# Variants of a minibinder against a mobilization protein

The target was a mobilization protein from an uncultured bacterium.

Target sequence: MERKSSINIRQGESYFFWHNSRESSTVNSIFDASKNEVDRSAKKAIELYNAELQKRAEAYTKRTGQKLQKKVIKHLSAVINLGDRHTLQDVRKIADFLEQTLDTKIVQIAVHKDEGHVDENGVKHINYHAHLEFLGLDSKGYSIRRKLNRKYLQNLQTQVAKILGMRRGEKGSKKKRIEAHTYKKIARRIEIEKKEKKKH

Starting binder sequence: MEPAYAVEIEEVAGGERRTYSFETDDAAELDAFMEAFADYLEELEAAGRNARSYRMRYRGPDQSFVMERETLAAFLLFFLSFWFSLQ

A model of the two together, with the target as the first chain:
Amino acid sequence: MERKSSINIRQGESYFFWHNSRESSTVNSIFDASKNEVDRSAKKAIELYNAELQKRAEAYTKRTGQKLQKKVIKHLSAVINLGDRHTLQDVRKIADFLEQTLDTKIVQIAVHKDEGHVDENGVKHINYHAHLEFLGLDSKGYSIRRKLNRKYLQNLQTQVAKILGMRRGEKGSKKKRIEAHTYKKIARRIEIEKKEKKKH
Amino acid sequence: MEPAYAVEIEEVAGGERRTYSFETDDAAELDAFMEAFADYLEELEAAGRNARSYRMRYRGPDQSFVMERETLAAFLLFFLSFWFSLQ
């Protein structure tokens, strides 16, 4: 079975910049790191990130008259599965797609070929993957988190697979009823939260 | 033999802890659970219930992880992105 593509987006953290460039200790780096690629150092990525964040936070304040809320997601991070022949240029195409569709700025791109495991027969299994670090605010200061809905994220899986020339898993699995007890617990929580919202 | 998929989600809000656990051998059942839980989280988001934290433990054929997020917005982003990465 050929490896399938995937992309996972999550809230980023500042240590990611150092980890991505291998400028900090990385326990998962167990193979030769010489084939890794990174577009810029952690310091340069952080400088670019801070400059872009400031502009976008100022755009928010100009638009709304309010300071940016402290709990807003300012930094987003993506992890992308790769094949062994993929390069930084391949990942740049995905970065361009994200910039165009989210109005974000990609501040760091890293391709890692130094992680994985060694199986019971001593064979190395390299986990080829990439990291993208980017802004969580668009150029007008709107939260990009609000653009990352189900429709966007599902389409993103398809677009990444297309860009990388990889397969993705079966899309649109037929829905089955989950175990009744678990479903009832979730449904009950939904009803409780609706009632609490109504009281406000 | 352990089920192919196992999910455990711990939710803490207002000092109250709730745990949601689901195990299955069937990817379609996992997908149904992920959708039901996404519906719940999105209802919370619509209600403005961002001040809640999550810990998720996942085990599947291709990966395992434990993660934590301090807000609903951060957890829901991770949850949705992970759900669609399985497809």

All structures and outcomes below came from a model's predictions, and none was measured in an experiment.

## Variant 1: leucine 80 to phenylalanine

Leu80, in the binder's second helix, rested against the target's Leu153. With phenylalanine there, the design was predicted to bind worse. The ring also reached target Asn149 and Arg150, but binder Ser85 lost its hydrogen bond to target Asn8, so the extra bulk may have shifted the helix.

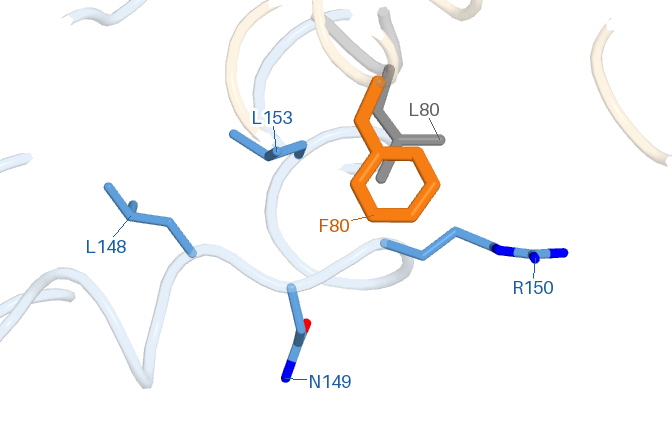
Leucine 80 to phenylalanine near target Asn149, Arg150 and Leu153, with the old side chain gray, the new one orange and target residues blue. In every panel, a dashed line is a polar contact in that particular model; the description keeps to bonds found in a majority of the models.

## Variant 2: alanine 73 to aspartate

Ala73, in the same helix, formed a backbone hydrogen bond to target Arg145. Predicted affinity rose, and this variant became the parent sequence. Asp73 kept that bond, lay against Arg145 and added a salt bridge to target Arg146. A negative charge probably suited this pair of arginines.

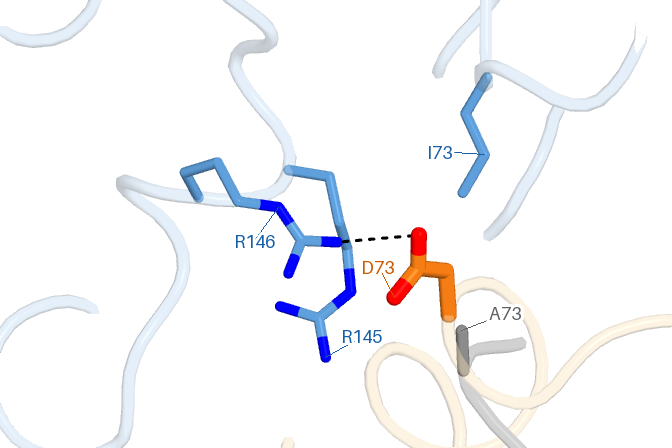
Alanine 73 to aspartate, with target Arg145 and Arg146.

## Variant 3: glutamate 45 to aspartate

Glu45, in the binder's first helix, formed salt bridges with target Arg145 and Arg146. The predicted effect of shortening it was neutral, and the parent stayed. Asp45 reached only Arg146, but binder Asp73 now paired with Arg145, perhaps compensating.

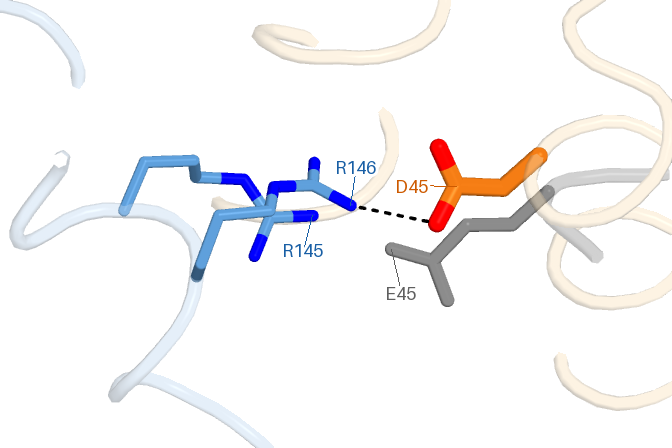
Glutamate 45 to aspartate beside target Arg145 and Arg146.

## Variant 4: glutamate 42 to alanine, phenylalanine 84 to asparagine

Glu42 in the first helix paired with target Arg150, while Phe84 in the second covered Arg150, Leu153 and Gln154. The calculation strongly disfavored this variant. Ala42 made no lasting contact, and Asn84 met only target Gln157. Losing the charge, the nonpolar ring or both could have been responsible.

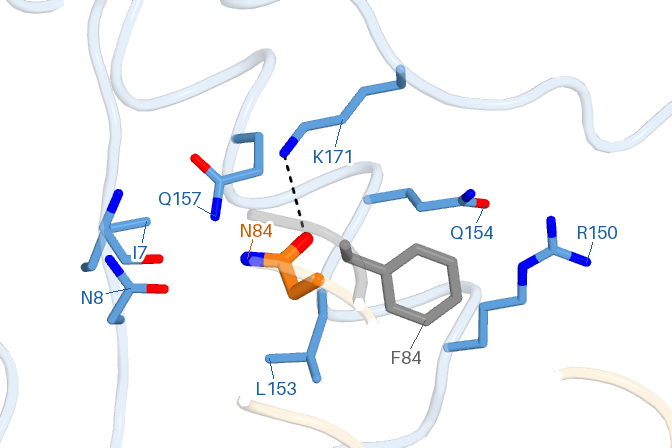
Phenylalanine 84 to asparagine, with target Arg150, Leu153, Gln154 and Gln157.

## Variant 5: alanine 38 to lysine, glutamine 87 to methionine

Ala38, in the first helix, grazed target Arg150, and the terminal Gln87 brushed target Gln154 and the loop around Arg168. Predicted affinity fell sharply. Met87 found no stable partner, and Lys38 put a positive charge near Arg150, which lost its salt bridges to binder Asp39 and Glu42. Repulsion was a plausible cause, though neither change was tried alone.

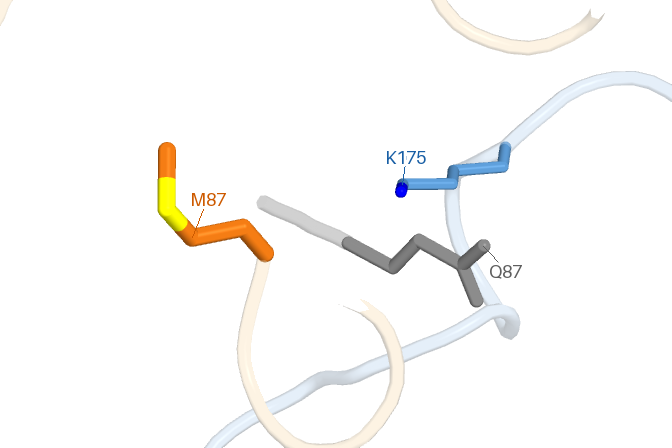
Glutamine 87 to methionine near target Lys175, with the old binder laid onto the new pose.

## Variant 6: glutamate 42 to methionine, leucine 80 to tyrosine

Both binder residues met target Arg150, Glu42 through a salt bridge and Leu80 through packing that extended to Leu153. The pair was predicted to bind far worse. Met42 only skimmed Arg150, while Tyr80 kept leucine's partners. The missing charge or the bulkier ring might each have hurt.

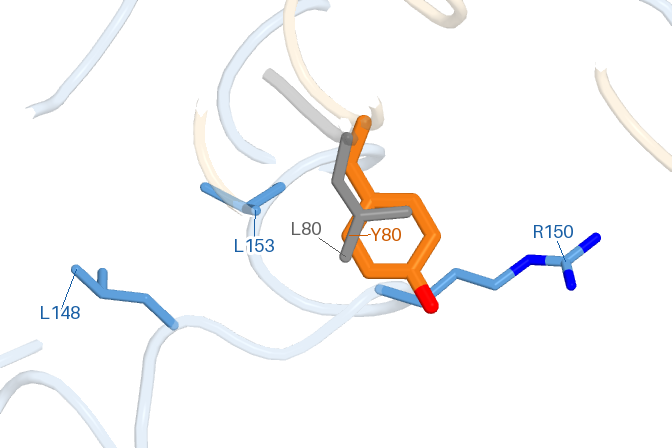
Leucine 80 to tyrosine, with target Leu148, Arg150 and Leu153.

## Variant 7: glutamate 43 to arginine, leucine 77 to phenylalanine

Glu43 in the first helix paired with target Lys194. Leu77 in the second sat among target Ile9, Arg10, Arg145 and Leu148. The predicted effect was strongly negative. Arg43 switched to target Glu191, and Phe77 traded Arg10 for target Leu76 and Leu153. Binder Glu45 and Asp73 lost their salt bridges, possibly because the ring displaced them, although the charge reversal could also have contributed.

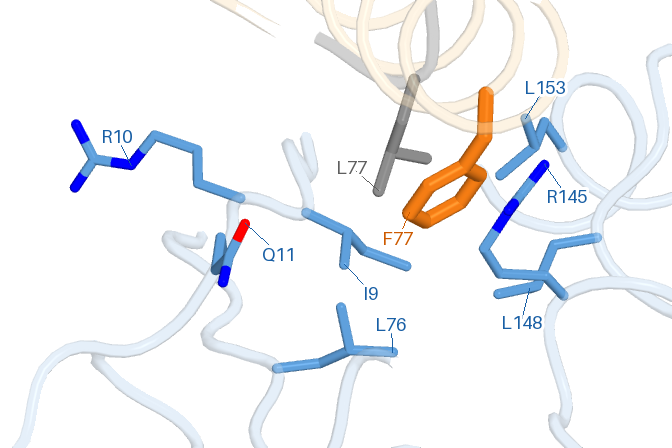
Leucine 77 to phenylalanine among target Ile9, Leu76, Arg145 and Leu148.

## Variant 8: aspartate 39 to glutamate, serine 85 to glutamate

Asp39 in the first helix paired with target Arg150 and hydrogen-bonded to Tyr183; Ser85, late in the second, bonded to target Asn8. These changes were heavily disfavored by the calculation. Both hydrogen bonds survived, but Glu39 lacked the salt bridge. Either longer side chain may have fitted poorly.

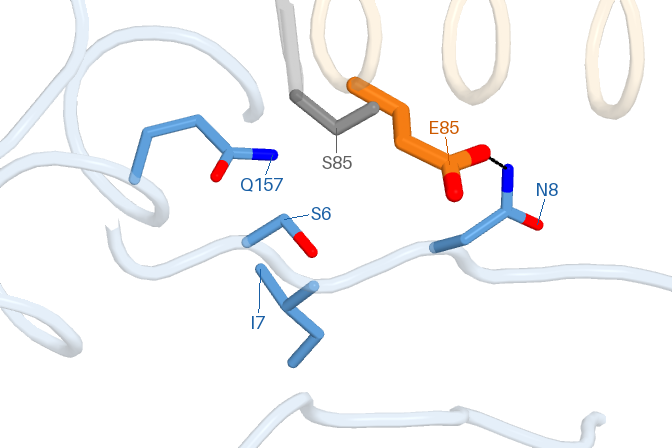
Serine 85 to glutamate near target Asn8 and Gln157.

## Variant 9: leucine 77 to tryptophan, glutamine 87 to valine

Leu77 lay between the target's Ile9 strand and its Arg145 and Leu148, while Gln87 made only glancing contacts around target Arg168. A large fall in predicted affinity followed. Trp77 left Ile9 for target Ile73 and Leu76, and Val87 just brushed Arg168. As with Phe77, binder Glu45 lost its salt bridges, hinting at crowding, though neither ring was tested alone.

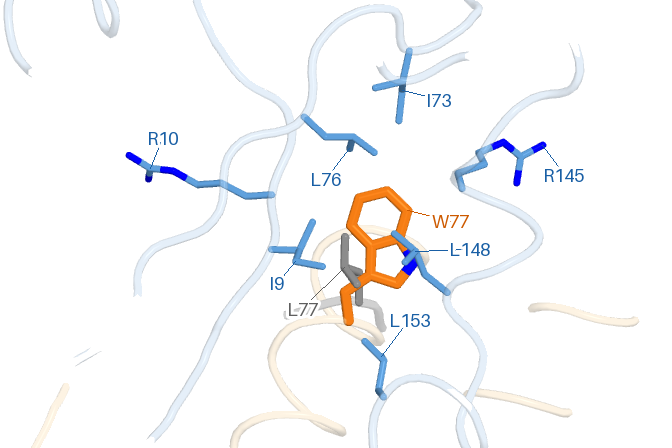
Leucine 77 to tryptophan, with target Ile9, Ile73, Leu76 and Arg145.

## Variant 10: tyrosine 40 to glutamine

Tyr40, in the first helix, leaned on target Ile190 and Lys194. Predicted affinity held about level, so the parent was retained. Gln40 hardly reached Ile190, but binder Tyr20 now met Lys194 and may have made up for the missing ring.

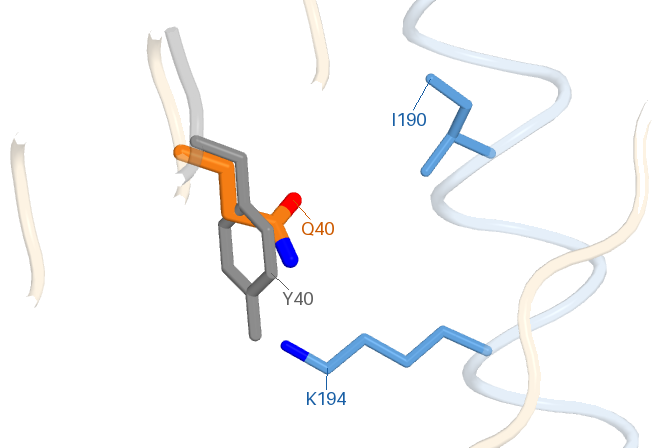
Tyrosine 40 to glutamine beside target Ile190 and Lys194.

## Variant 11: leucine 80 to tyrosine

Leu80, which contacted target Arg150 and Leu153, became tyrosine with no accompanying change. The variant was predicted to bind much worse. Tyr80 kept both contacts and added target Asn149. Tyrosine alone was thus enough for a large predicted loss, and the earlier phenylalanine result also suggested that a ring fitted this site badly.

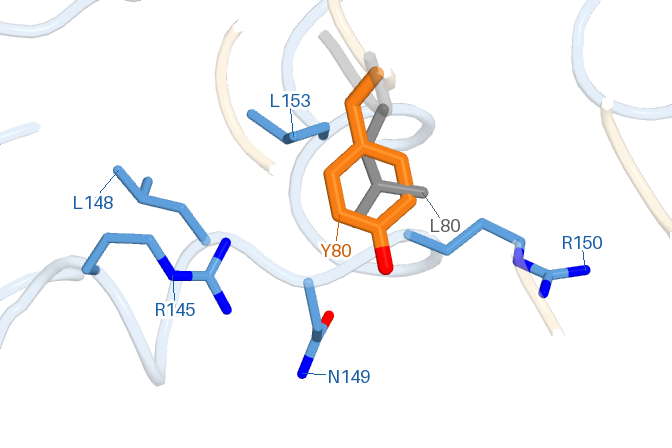
Leucine 80 to tyrosine near target Asn149, Arg150 and Leu153.

## Variant 12: arginine 18 to glutamine

Arg18, on the binder's second strand, lay along target Glu193 and Lys197. The calculation showed no clear preference, and the change was dropped. Gln18 settled against target Arg189 instead, suggesting that the positive charge was dispensable.

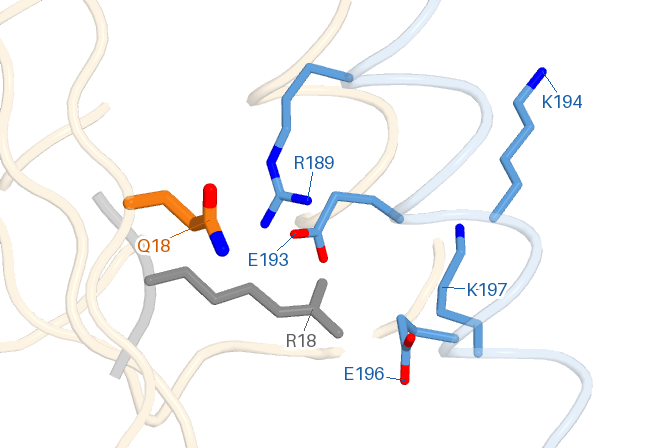
Arginine 18 to glutamine, with target Arg189, Glu193 and Lys197.

## Variant 13: arginine 49 to glutamate

Arg49 sat in a binder loop without a consistent target partner. Reversing its charge left predicted affinity essentially unchanged, and the parent stood. Glu49 found no partner either, which probably explained the indifference.

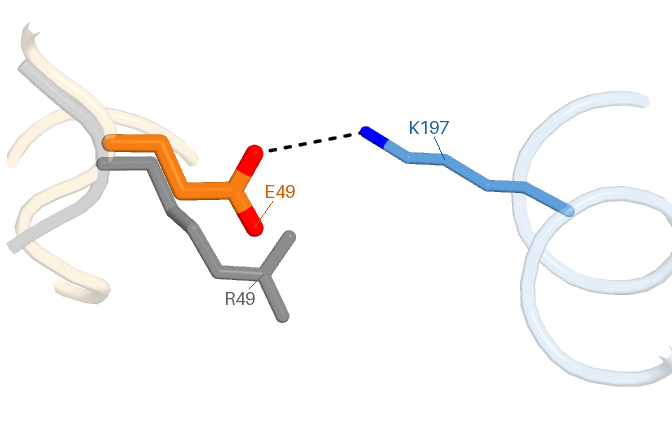
Arginine 49 to glutamate, with target Lys197.

## Variant 14: glutamate 29 to alanine, phenylalanine 78 to leucine

Glu29 in the first helix touched target Thr182, and Phe78 in the second grazed target Ile9 and Arg10. Together the changes had a negative predicted effect. Leu78 kept the same faint contacts, whereas Ala29 lost Thr182 and only brushed target Ile178. That pointed tentatively to position 29.

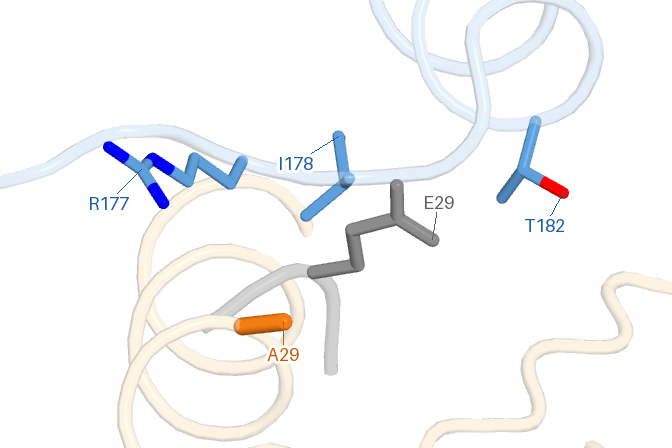
Glutamate 29 to alanine near target Ile178 and Thr182.

## Variant 15: aspartate 31 to asparagine, phenylalanine 37 to leucine

In the first helix, Asp31 lightly touched target Lys175, and Phe37 target Ile190. This variant was predicted to bind about as well as the parent and was not kept. Asn31 and Leu37 were similarly marginal, near target Ser173 and Ile186 respectively, so little seemed to have been at stake.

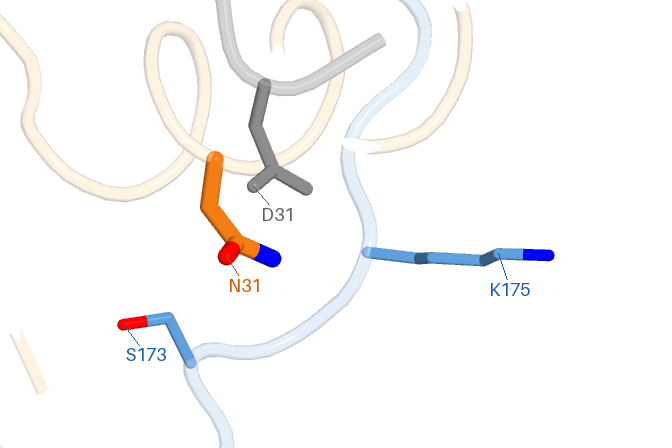
Aspartate 31 to asparagine, with target Ser173 and Lys175.

## Variant 16: tyrosine 20 to phenylalanine, arginine 69 to glutamate

Tyr20, on the second strand, lay against target Glu193 and hydrogen-bonded to it. Arg69, on the fourth, skimmed target Arg10 and Gln11. The calculation favored this variant, which became the new parent sequence. Phe20 nestled against target Ile190 and Lys194, and Glu69 hydrogen-bonded to Gln11. Better nonpolar packing and removal of a positive charge near Arg10 could each have helped; their shares were not separated.

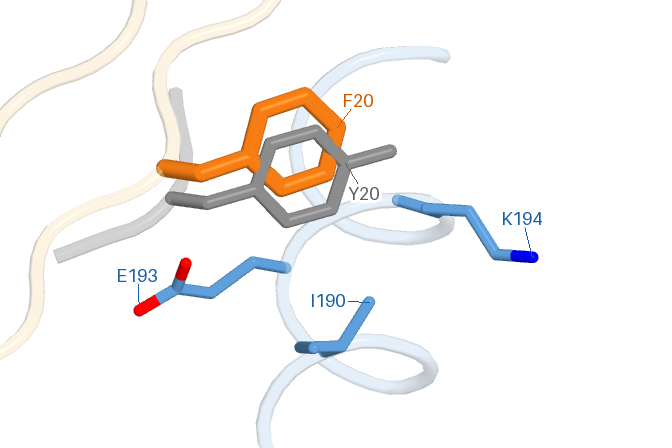
Tyrosine 20 to phenylalanine beside target Ile190, Glu193 and Lys194.

## Variant 17: phenylalanine 22 to alanine

Phe22, on the second strand, rested on target Ile186 and Arg189. The predicted effect was neutral, and phenylalanine was retained. Ala22 had no persistent target contact, and the contacts did not explain why this cost so little.

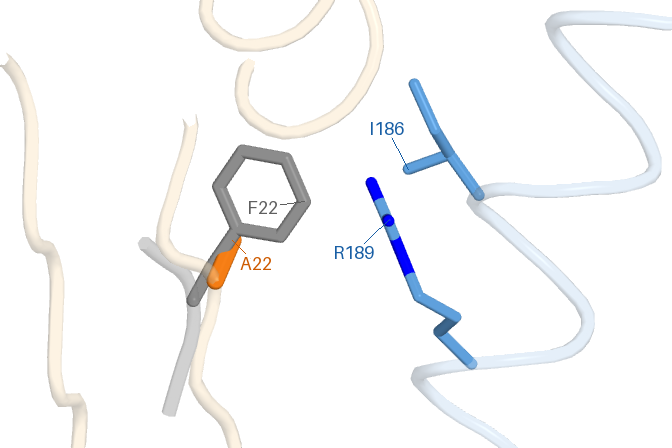
Phenylalanine 22 to alanine, with target Ile186 and Arg189.

## Variant 18: phenylalanine 78 to alanine

In the new parent, Phe78 lay against target Arg10. Predicted affinity stayed much the same, and the change was not adopted. Ala78 merely grazed target Ile9 and Arg10. The ring appeared dispensable, consistent with position 29 causing the loss in variant 14, although the parent had since changed.

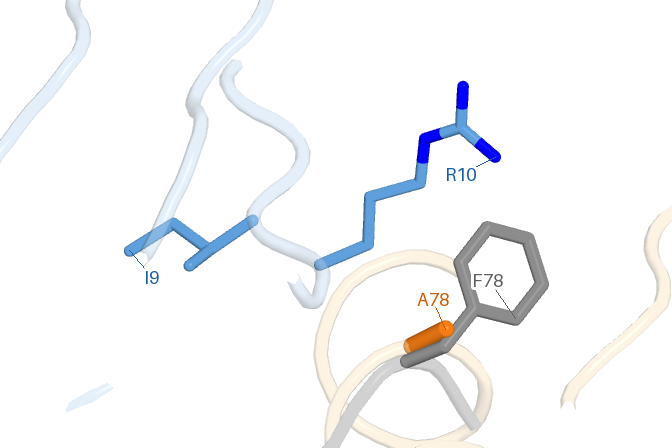
Phenylalanine 78 to alanine near target Ile9 and Arg10.

## The final design

Variant 16 was the best overall, carrying alanine 73 to aspartate, tyrosine 20 to phenylalanine and arginine 69 to glutamate. It was predicted to bind far better than the starting design, with a confidently modelled interface.

Final binder sequence: MEPAYAVEIEEVAGGERRTFSFETDDAAELDAFMEAFADYLEELEAAGRNARSYRMRYRGPDQSFVMEEETLDAFLLFFLSFWFSLQ

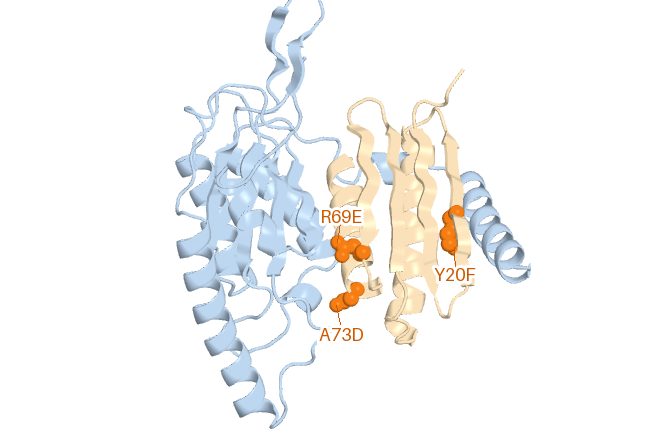
The final complex, with the target pale blue, the binder pale orange and side chains that differ from the start as orange spheres.

## What this target wants from a binder

The predictions favored acidic side chains facing the target's arginines: binder Asp73 and an acid at 45 toward Arg145 and Arg146, and Asp39 and Glu42 toward Arg150. Aspartate 73 was the only gain traced to a single change.

Along the binder's second helix, they favored leucines at 77 and 80 and phenylalanine at 84, against the surface formed by target Ile9, Leu148, Arg150 and Leu153. Serines at 81 and 85 supplied hydrogen bonds to the target's strand around Asn8. Phe20 against target Ile190 and Glu69 beside target Gln11 were favored as a pair. Binder positions 18, 22, 40, 49 and 78 tolerated the individual replacements tried.

The clearest thing to avoid was an aromatic ring at binder position 80. On the weaker evidence of paired changes, the predictions also disfavored rings at 77, a small polar residue at 84, loss of the acid at 29 or 42, longer side chains at 39 or 85, and added positive charge near target Arg150.